Q: The target is catechol 2,3-dioxygenase: MKQRRIAHITLLVKNYDDAIDFYTQKLGFSVFKDVKLSETKRWVVIAQKSESGIGLLLAQADGDLQMKMVGHQAGGRVFLFLHTDDFWRDYTEMKEKGVAFKESPRNEAYGTVVVFKDLYGNLWDLIEPK

The starting nanobody, numbered sequentially, is: QVQLQESGGGLVQAGGSLRLSCATSTHISSIDFLAWFRQAPGKEREFVAVLEFEFGSTDYANSVKNRFTISRDNAKNTVYLQMNSLKPEDTAVYYCAAIVVTKKGTVGVEFDNWGQGTQVTVSS

Modelled complex:
């Protein structure tokens, strides 16, 4: 059987270290790779440790077009969906750490869910599926 | 420690093409990243292209994007830099550099294994 998988999703950032700090300190991501290429360019991959192998490849925005897209990668819709095995544990921890939530948590047929913003305004779901 | 040897440099007219090779002394499976850098006279060394080996992902400096392509041949333990549409500004000594897999991993590291360099001269 042929095997293909999504290895990385590009996340546009204004500053590598600000993004690393936010995602590791507030969302529990780990840095898997961080290689200096130049004074302004790094190869940075962050990911959750649990499974999948999908990483976020941080890309520092270069030029006006990319800078305008920072925080708007899904055009104002939810960009990514973060599944959790314990919604209230993670929601409470993220709230204590200052993560901006766009709404109060909802109980839906498919799970307990809340929309939050990353440091640039991209929208994410935190969801515990049923 | 890996030994790296560049080849394929030379003199070429503007608009022309060259392919550089970087032969590695170790099996390619022990390399995490391989990159090309270049240094023109009187300037600091600058990043050109990188190949990340686990997934085969690549990236380029803006000045060479869409003109240069980095690739590998695992059977030959060699990485290539295909340089098309060459400009006088591409004139430099080109170095390949590598980061090998170690117990320390690849977080907070810089390239620490370098070749001797190969001269590329692009004439008007």
């Amino acid at each position: 059987m042929k095997q293909r998988r999504i290895a990385h999703i590009t996340l546009l950032v204004k500053n590598y270290d600000d993004a690393i700090d936010f995602y590791t300190q507030k969302l529990g991501f780990s840095v898997f790779k961080d290689v200096k290429l130049s004074e302004t360019k790094r190869w940075v991959v962050i990911a959750q440790k649990s499974e999948s192998g999908i990483g976020l490849l941080l890309a520092q925005a270069d030029g006006d077009l990319q800078m305008k897209m920072v925080g708007h990668q899904a055009g104002g819709r939810v960009f990514l969906f973060l599944h959790t095995d314990d919604f209230w544990r993670d929601y409470t921890e993220m709230k204590e750490k200052g993560v901006a939530f766009k709404e109060s948590p909802r109980n839906e047929a498919y799970g307990t869910v809340v929309v939050f913003k990353d440091l640039y305004g991209n929208l994410w779901d935190l969801i515990e599926p049923k | 420690q890996v030994q790296l040897q560049e080849s394929g440099g030379g003199l070429v007219q503007a608009g022309g093409s060259l392919r550089l090779s970087c032969a590695t002394s170790t099996h390619i499976s022990s390399i995490d990243f391989l990159a090309w850098f270049r240094q023109a006279p009187g300037k600091e060394r600058e990043f050109v292209a990188v190949l990340e080996f686990e997934f085969g992902s690549t990236d380029y400096a803006n000045s060479v994007k869409n003109r240069f392509t980095i690739s590998r041949d695992n059977a030959k333990n060699t990485v290539y830099l295909q340089m098309n549409s060459l400009k006088p500004e591409d004139t430099a000594v080109y170095y390949c550099a590598a980061i090998v897999v170690t117990k320390k991993g690849t977080v907070g590291v810089e390239f620490d294994n370098w070749g001797q360099g190969t001269q590329v001269t692009v004439s008007s």

A: All structures and binding outcomes here are computed predictions, not measurements.

Q: The binder's Asp59, in CDR2, lies against target Lys41 and Trp43 and forms a salt bridge with the lysine. If we swap aspartate 59 to valine, would binding suffer?

A: Yes, predicted binding suffers badly, and no reliable pose emerges. Valine cannot pair with the lysine's charge, which probably matters.

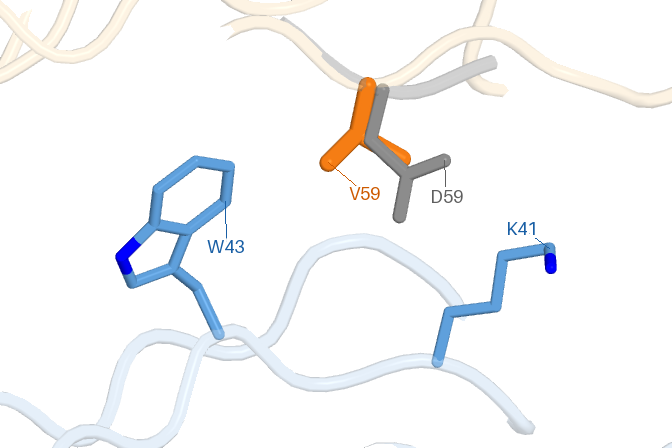
Aspartate 59 to valine, with the old side chain gray, the new one orange, and target Lys41 and Trp43 blue. Dashes in these pictures mark polar contacts in a single prediction; the text goes by what most predictions agree on, which may be fewer bonds.

Q: Binder Val50 touches target Leu37 and Trp43, Glu52 meets target Lys33 and Trp43, and Phe111 covers target Val35 and Leu37. True or false: valine 50 to alanine, glutamate 52 to aspartate and phenylalanine 111 to histidine together change binding very little.

A: False; modelled binding deteriorates sharply, leaving the pose uncertain. Lost hydrophobic packing is plausible, but no single swap can be blamed.

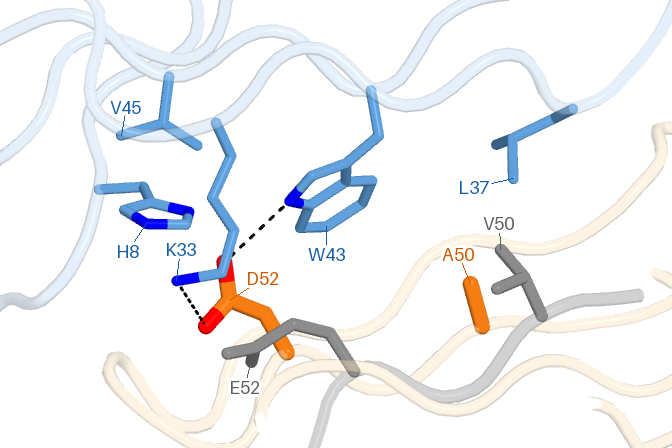
Glutamate 52 to aspartate and valine 50 to alanine, near target Lys33, Leu37 and Trp43.

Q: In the binder's CDR1, Phe33 nestles against target Lys33, Val35 and Trp43. Does phenylalanine 33 to tyrosine compromise recognition?

A: Yes, predicted recognition is severely compromised, with no dependable placement. This largely nonpolar spot may not accommodate an added hydroxyl.

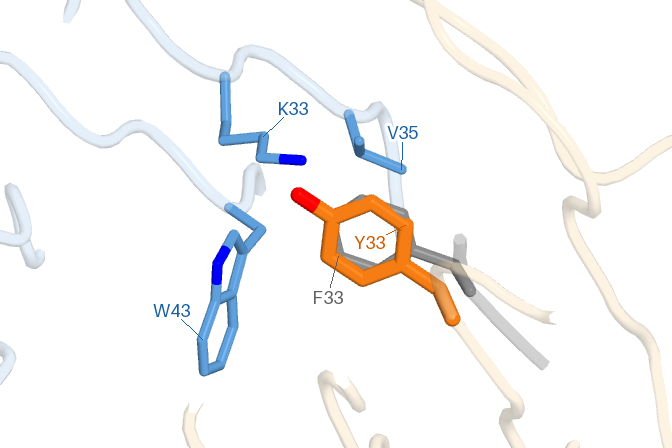
Phenylalanine 33 to tyrosine, beside target Lys33, Val35 and Trp43.

Q: Binder Phe55 rests on target Arg5, Ala7 and His8, and Phe111 on target Val35 and Leu37. I'm considering phenylalanine 55 to aspartate with phenylalanine 111 to arginine. Better or worse?

A: Much worse in the prediction, with no trustworthy pose. Trading either ring for a charge could spoil the packing.

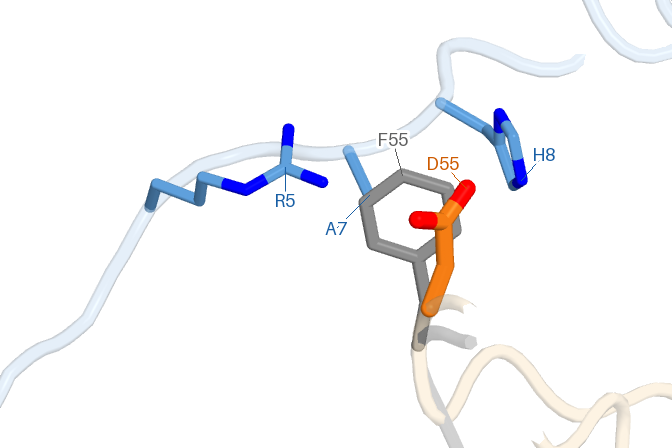
Phenylalanine 55 to aspartate, beside target Arg5, Ala7 and His8.

Q: Binder Thr58 only grazes target Trp43. Would binding suffer with threonine 58 to methionine?

A: No, it is expected to hold steady. Methionine also just grazes that ring, suggesting a peripheral position. The starting design remains the incumbent, the best so far.

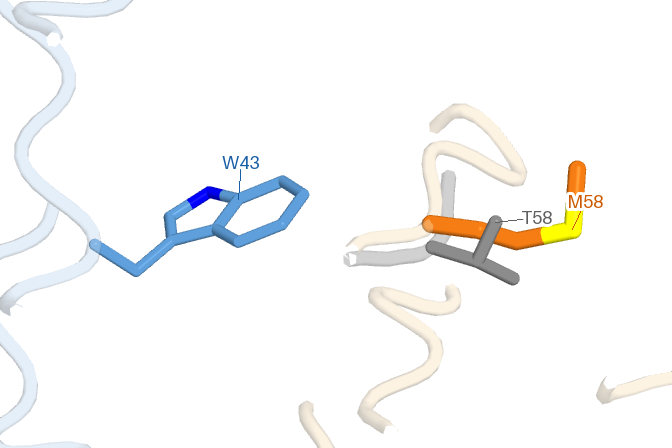
Threonine 58 to methionine, near target Trp43.

Q: Binder Phe33 and Glu52 both contact target Lys33 and Trp43, while Phe33 and Ile99 share target Val35. True or false: phenylalanine 33 to arginine, glutamate 52 to alanine and isoleucine 99 to asparagine together matter little.

A: False; computed binding deteriorates greatly, and the pose is unresolved. Lost nonpolar contact and a positive charge near the target's lysine could both contribute.

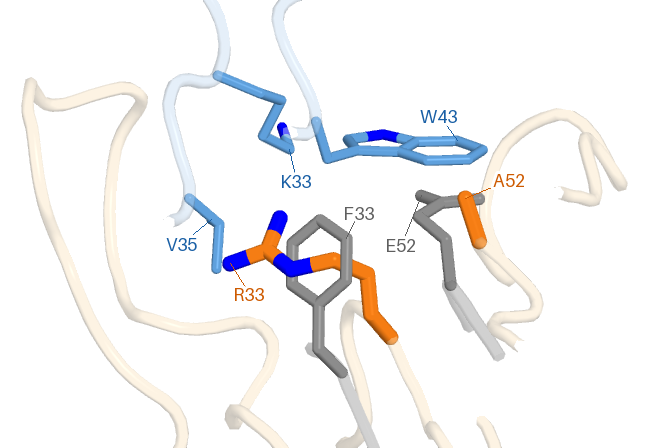
Phenylalanine 33 to arginine and glutamate 52 to alanine, near target Lys33, Val35 and Trp43.

Q: Binder Ser57, in CDR2, sits against target Trp43. Does serine 57 to tryptophan compromise recognition?

A: Yes, predicted recognition falls steeply. The new ring reaches target Ala7 and His8 as well as Trp43, but its bulk may disturb the surrounding fit.

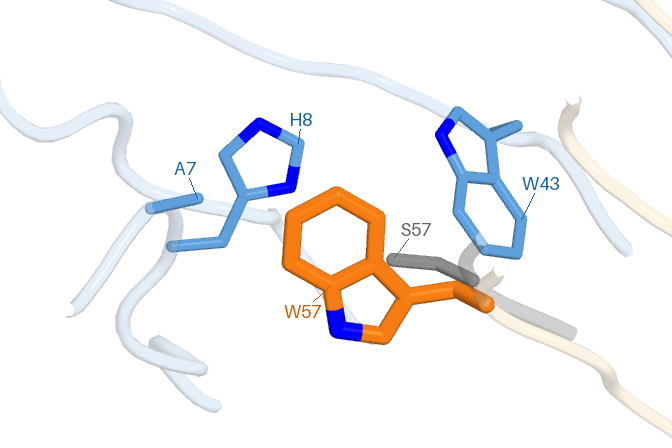
Serine 57 to tryptophan, beside target Ala7, His8 and Trp43.

Q: I might order serine 57 to glycine, again beside target Trp43, with valine 109 to threonine, where CDR3's backbone hydrogen-bonds to target Asp34 and Lys36. Is this variant better or worse than the incumbent?

A: Better; predicted binding improves, and both swaps carry forward. Gly57 only brushes target Trp43, and Thr109 lightly touches target Asp34, Val35 and Lys36. These contacts don't explain the gain.

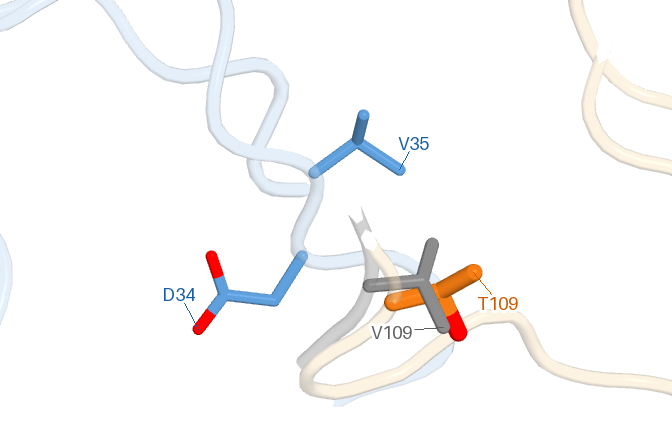
Valine 109 to threonine, near target Asp34 and Val35.

Q: Binder Asp32 and Glu52 form salt bridges with target Lys33, Glu52 also touches target Trp43, and Gly108 bonds to the backbone of target Asp34. Would binding suffer with aspartate 32 to alanine, glutamate 52 to aspartate and glycine 108 to leucine?

A: Yes, modelled binding suffers. Asp52 keeps its bridge and hydrogen-bonds to target Trp43, and Leu108 adds a backbone bond to target Phe32. Losses may outweigh these: position 32's bridge, binder Asp59's packing against target Lys41, and binder Thr106's backbone bond to target Asp34.

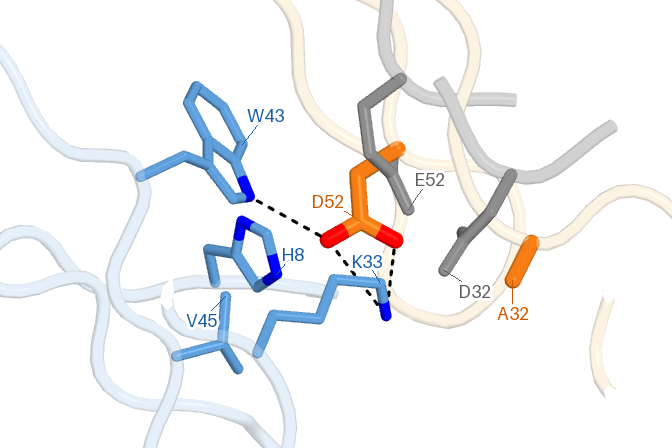
Glutamate 52 to aspartate and aspartate 32 to alanine, near target His8, Lys33 and Trp43.

Q: Binder Val107, in CDR3, leans on target Val31. True or false: valine 107 to tryptophan changes binding very little.

A: True, as predicted, so the incumbent stays. Tryptophan spans target Val31, Phe32 and Lys33, but binder Thr106 loses its backbone bond, perhaps cancelling any benefit.

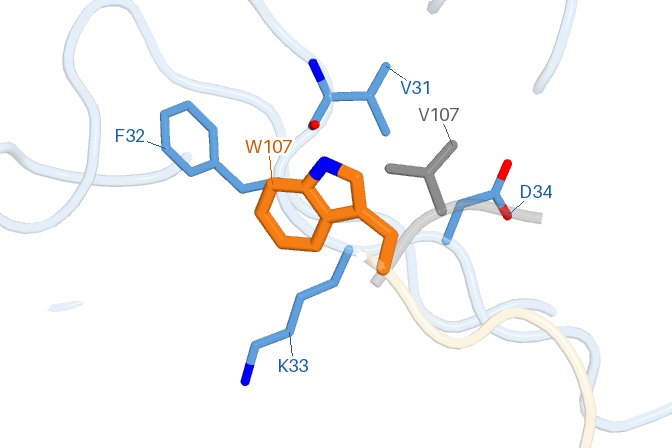
Valine 107 to tryptophan, along target Val31 through Asp34.

Q: Binder Phe111 covers target Val35 and Leu37. Does phenylalanine 111 to tyrosine compromise recognition?

A: Yes, computed recognition is heavily compromised. Tyrosine keeps target Val35 but loses Leu37, and several CDR2 contacts shift. The hydroxyl probably suits this hydrophobic patch poorly.

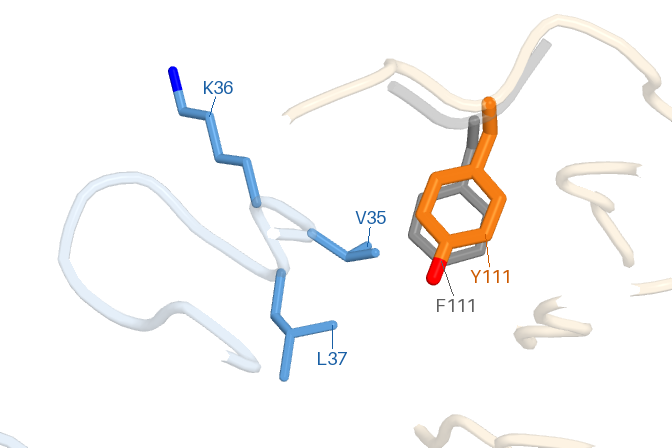
Phenylalanine 111 to tyrosine, beside target Val35, Lys36 and Leu37.

Q: Binder Phe55 now touches target Ala7 and His8, while Thr58 and Gly105 skim target Trp43 and Phe32, respectively. If I order phenylalanine 55 to tyrosine, threonine 58 to isoleucine and glycine 105 to asparagine, is the variant better or worse?

A: Neither; predicted binding is about the same, and the incumbent stays. Asn105 sits more closely against target Phe32, and the other two keep their contacts. Position 55 apparently has room for a hydroxyl.

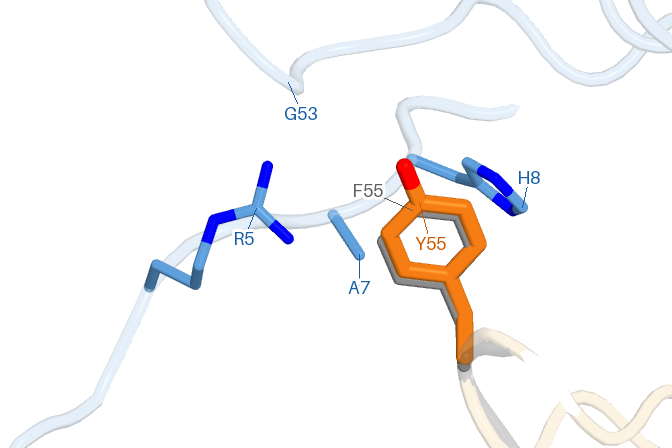
Phenylalanine 55 to tyrosine, near target Arg5, Ala7 and His8.

Q: Binder Glu52 pairs with target Lys33 and lies against Trp43. Would binding suffer with glutamate 52 to glutamine?

A: No, it is predicted to hold steady, and the swap isn't kept. Glutamine still touches target Trp43, although both this position and binder Glu54 lose their bridges to target Lys33. Packing may matter more than charge here.

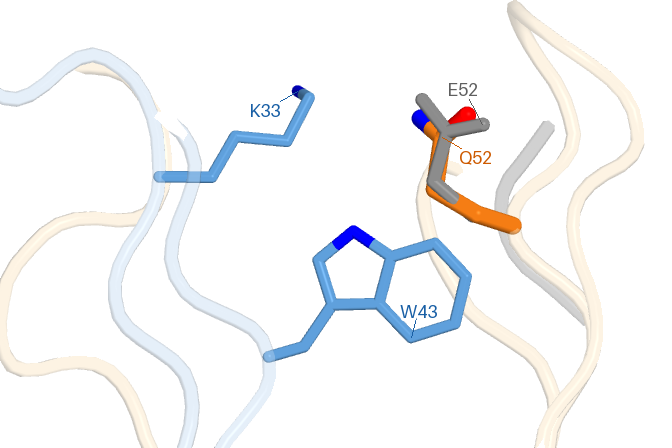
Glutamate 52 to glutamine, beside target Lys33 and Trp43.

Q: Binder Thr58 grazes target Trp43, Val107 touches target Val31, and Gly108 bonds to the backbone of target Asp34. True or false: threonine 58 to aspartate, valine 107 to lysine and glycine 108 to leucine together change little.

A: False; modelled binding improves, making this the incumbent. Asp58 stays peripheral, Lys107 forms a salt bridge with target Asp17, and Leu108 keeps the backbone bond while reaching target Lys36 and Arg42. Binder Asp32's bridge and Thr106's backbone bond disappear, but neighbouring CDR3 residues gain contacts. A reseated loop may explain the gain, though no swap is isolated.

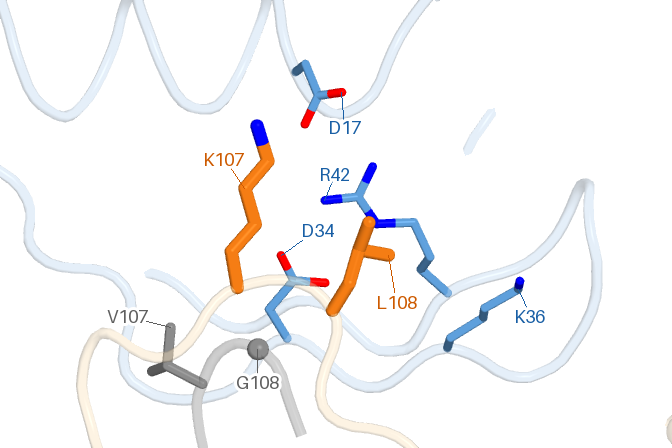
Valine 107 to lysine and glycine 108 to leucine, with the old binder overlaid on the new pose, near target Asp17, Asp34, Lys36 and Arg42.

Q: Binder Glu54 pairs with target Lys33, and Asp59 pairs with target Lys41 while touching Trp43. Do glutamate 54 to tyrosine and aspartate 59 to tyrosine compromise recognition?

A: Yes, severely, in the prediction. Tyr54 meets target Phe32, and Tyr59 hydrogen-bonds to target Lys41 and still touches Trp43. Both salt bridges vanish, as does binder Glu52's, although Asp32's returns. This fits a need for an acid at 59 without proving it.

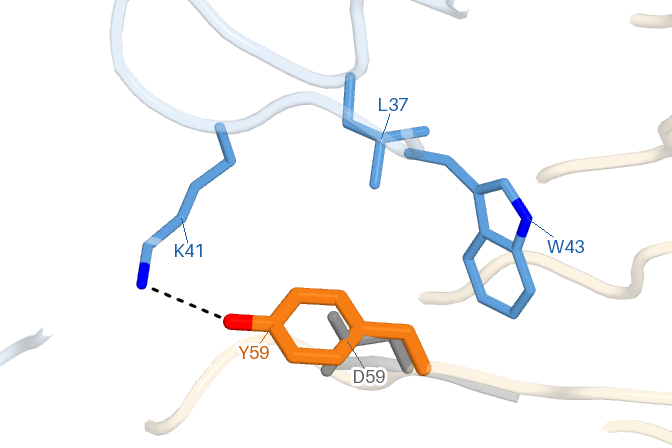
Aspartate 59 to tyrosine, beside target Leu37, Lys41 and Trp43.

Q: Binder Glu52 contacts target Lys33 and Trp43, and Gly57 brushes that tryptophan. I'm weighing glutamate 52 to aspartate with glycine 57 to phenylalanine. Better or worse?

A: Far worse; expected binding drops, with no convincing pose. Crowding at 57 would echo the earlier tryptophan, though the shorter acid may contribute.

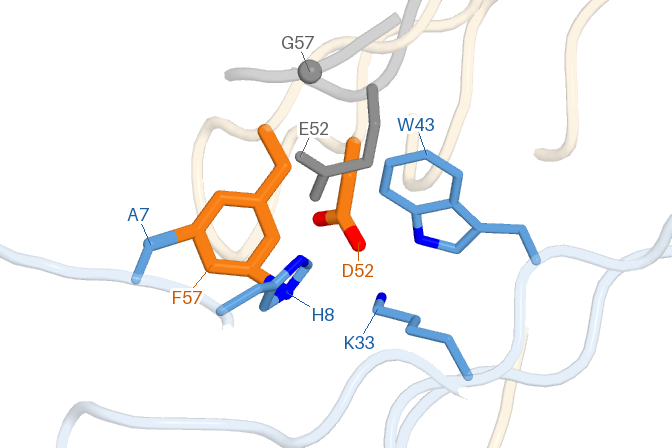
Glutamate 52 to aspartate and glycine 57 to phenylalanine, near target Ala7, His8, Lys33 and Trp43.

Q: Binder Gly105 now makes a backbone hydrogen bond with target Val31. Would binding suffer with glycine 105 to leucine?

A: No, predicted binding actually improves, and the swap is kept. Leu105 settles against target Lys33 and Val35 and bonds to the backbone of Asp34. Binder Asp32 regains its bridge, while Lys107 loses its own and Leu108 gives up its backbone pairing. Added nonpolar packing probably seats the loop better.

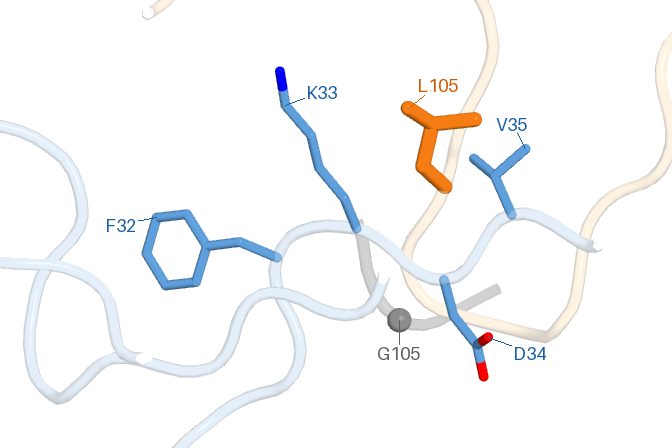
Glycine 105 to leucine, with the old binder overlaid on the new pose, along target Phe32 through Val35.

Q: Which design is best overall?

A: That variant, which has a confidently modelled interface and far better predicted binding than the start. It carries Gly57, Asp58, Leu105, Lys107, Leu108 and Thr109: QVQLQESGGGLVQAGGSLRLSCATSTHISSIDFLAWFRQAPGKEREFVAVLEFEFGGDDYANSVKNRFTISRDNAKNTVYLQMNSLKPEDTAVYYCAAIVVTKKLTKLTEFDNWGQGTQVTVSS

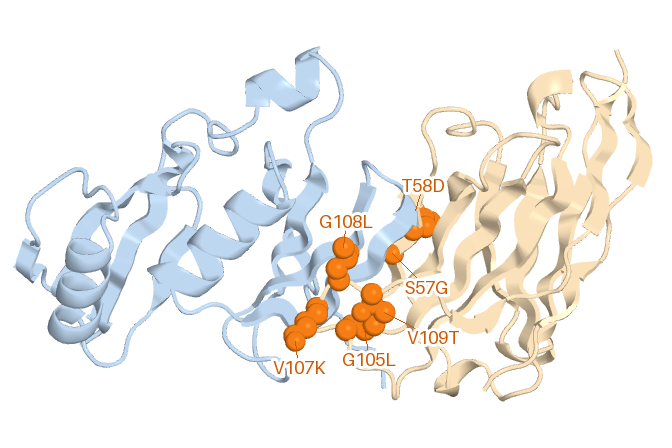
The final complex, with the target pale blue, the binder pale orange and side chains that differ from the start as orange spheres.

Q: What does this target want from a binder?

A: The predictions favor hydrophobic cover over target Val35, Leu37 and Trp43, supplied by binder Phe33, Phe47, Val50, Ile99 and Phe111. They favor aspartate at binder position 59, facing target Lys41. Binder acids also surround target Lys33, though glutamine serves at 52. In CDR3, they favor leucine at 105 and backbone pairing with the target strand at Asp34 and Lys36, made in the final model by binder Leu105 and Thr109.

Binder position 58 is permissive, and 55 appears to accept phenylalanine or tyrosine. The predictions argue against large rings at 57, removing the acid at 59, and adding polarity at 33 or 111, even a single hydroxyl.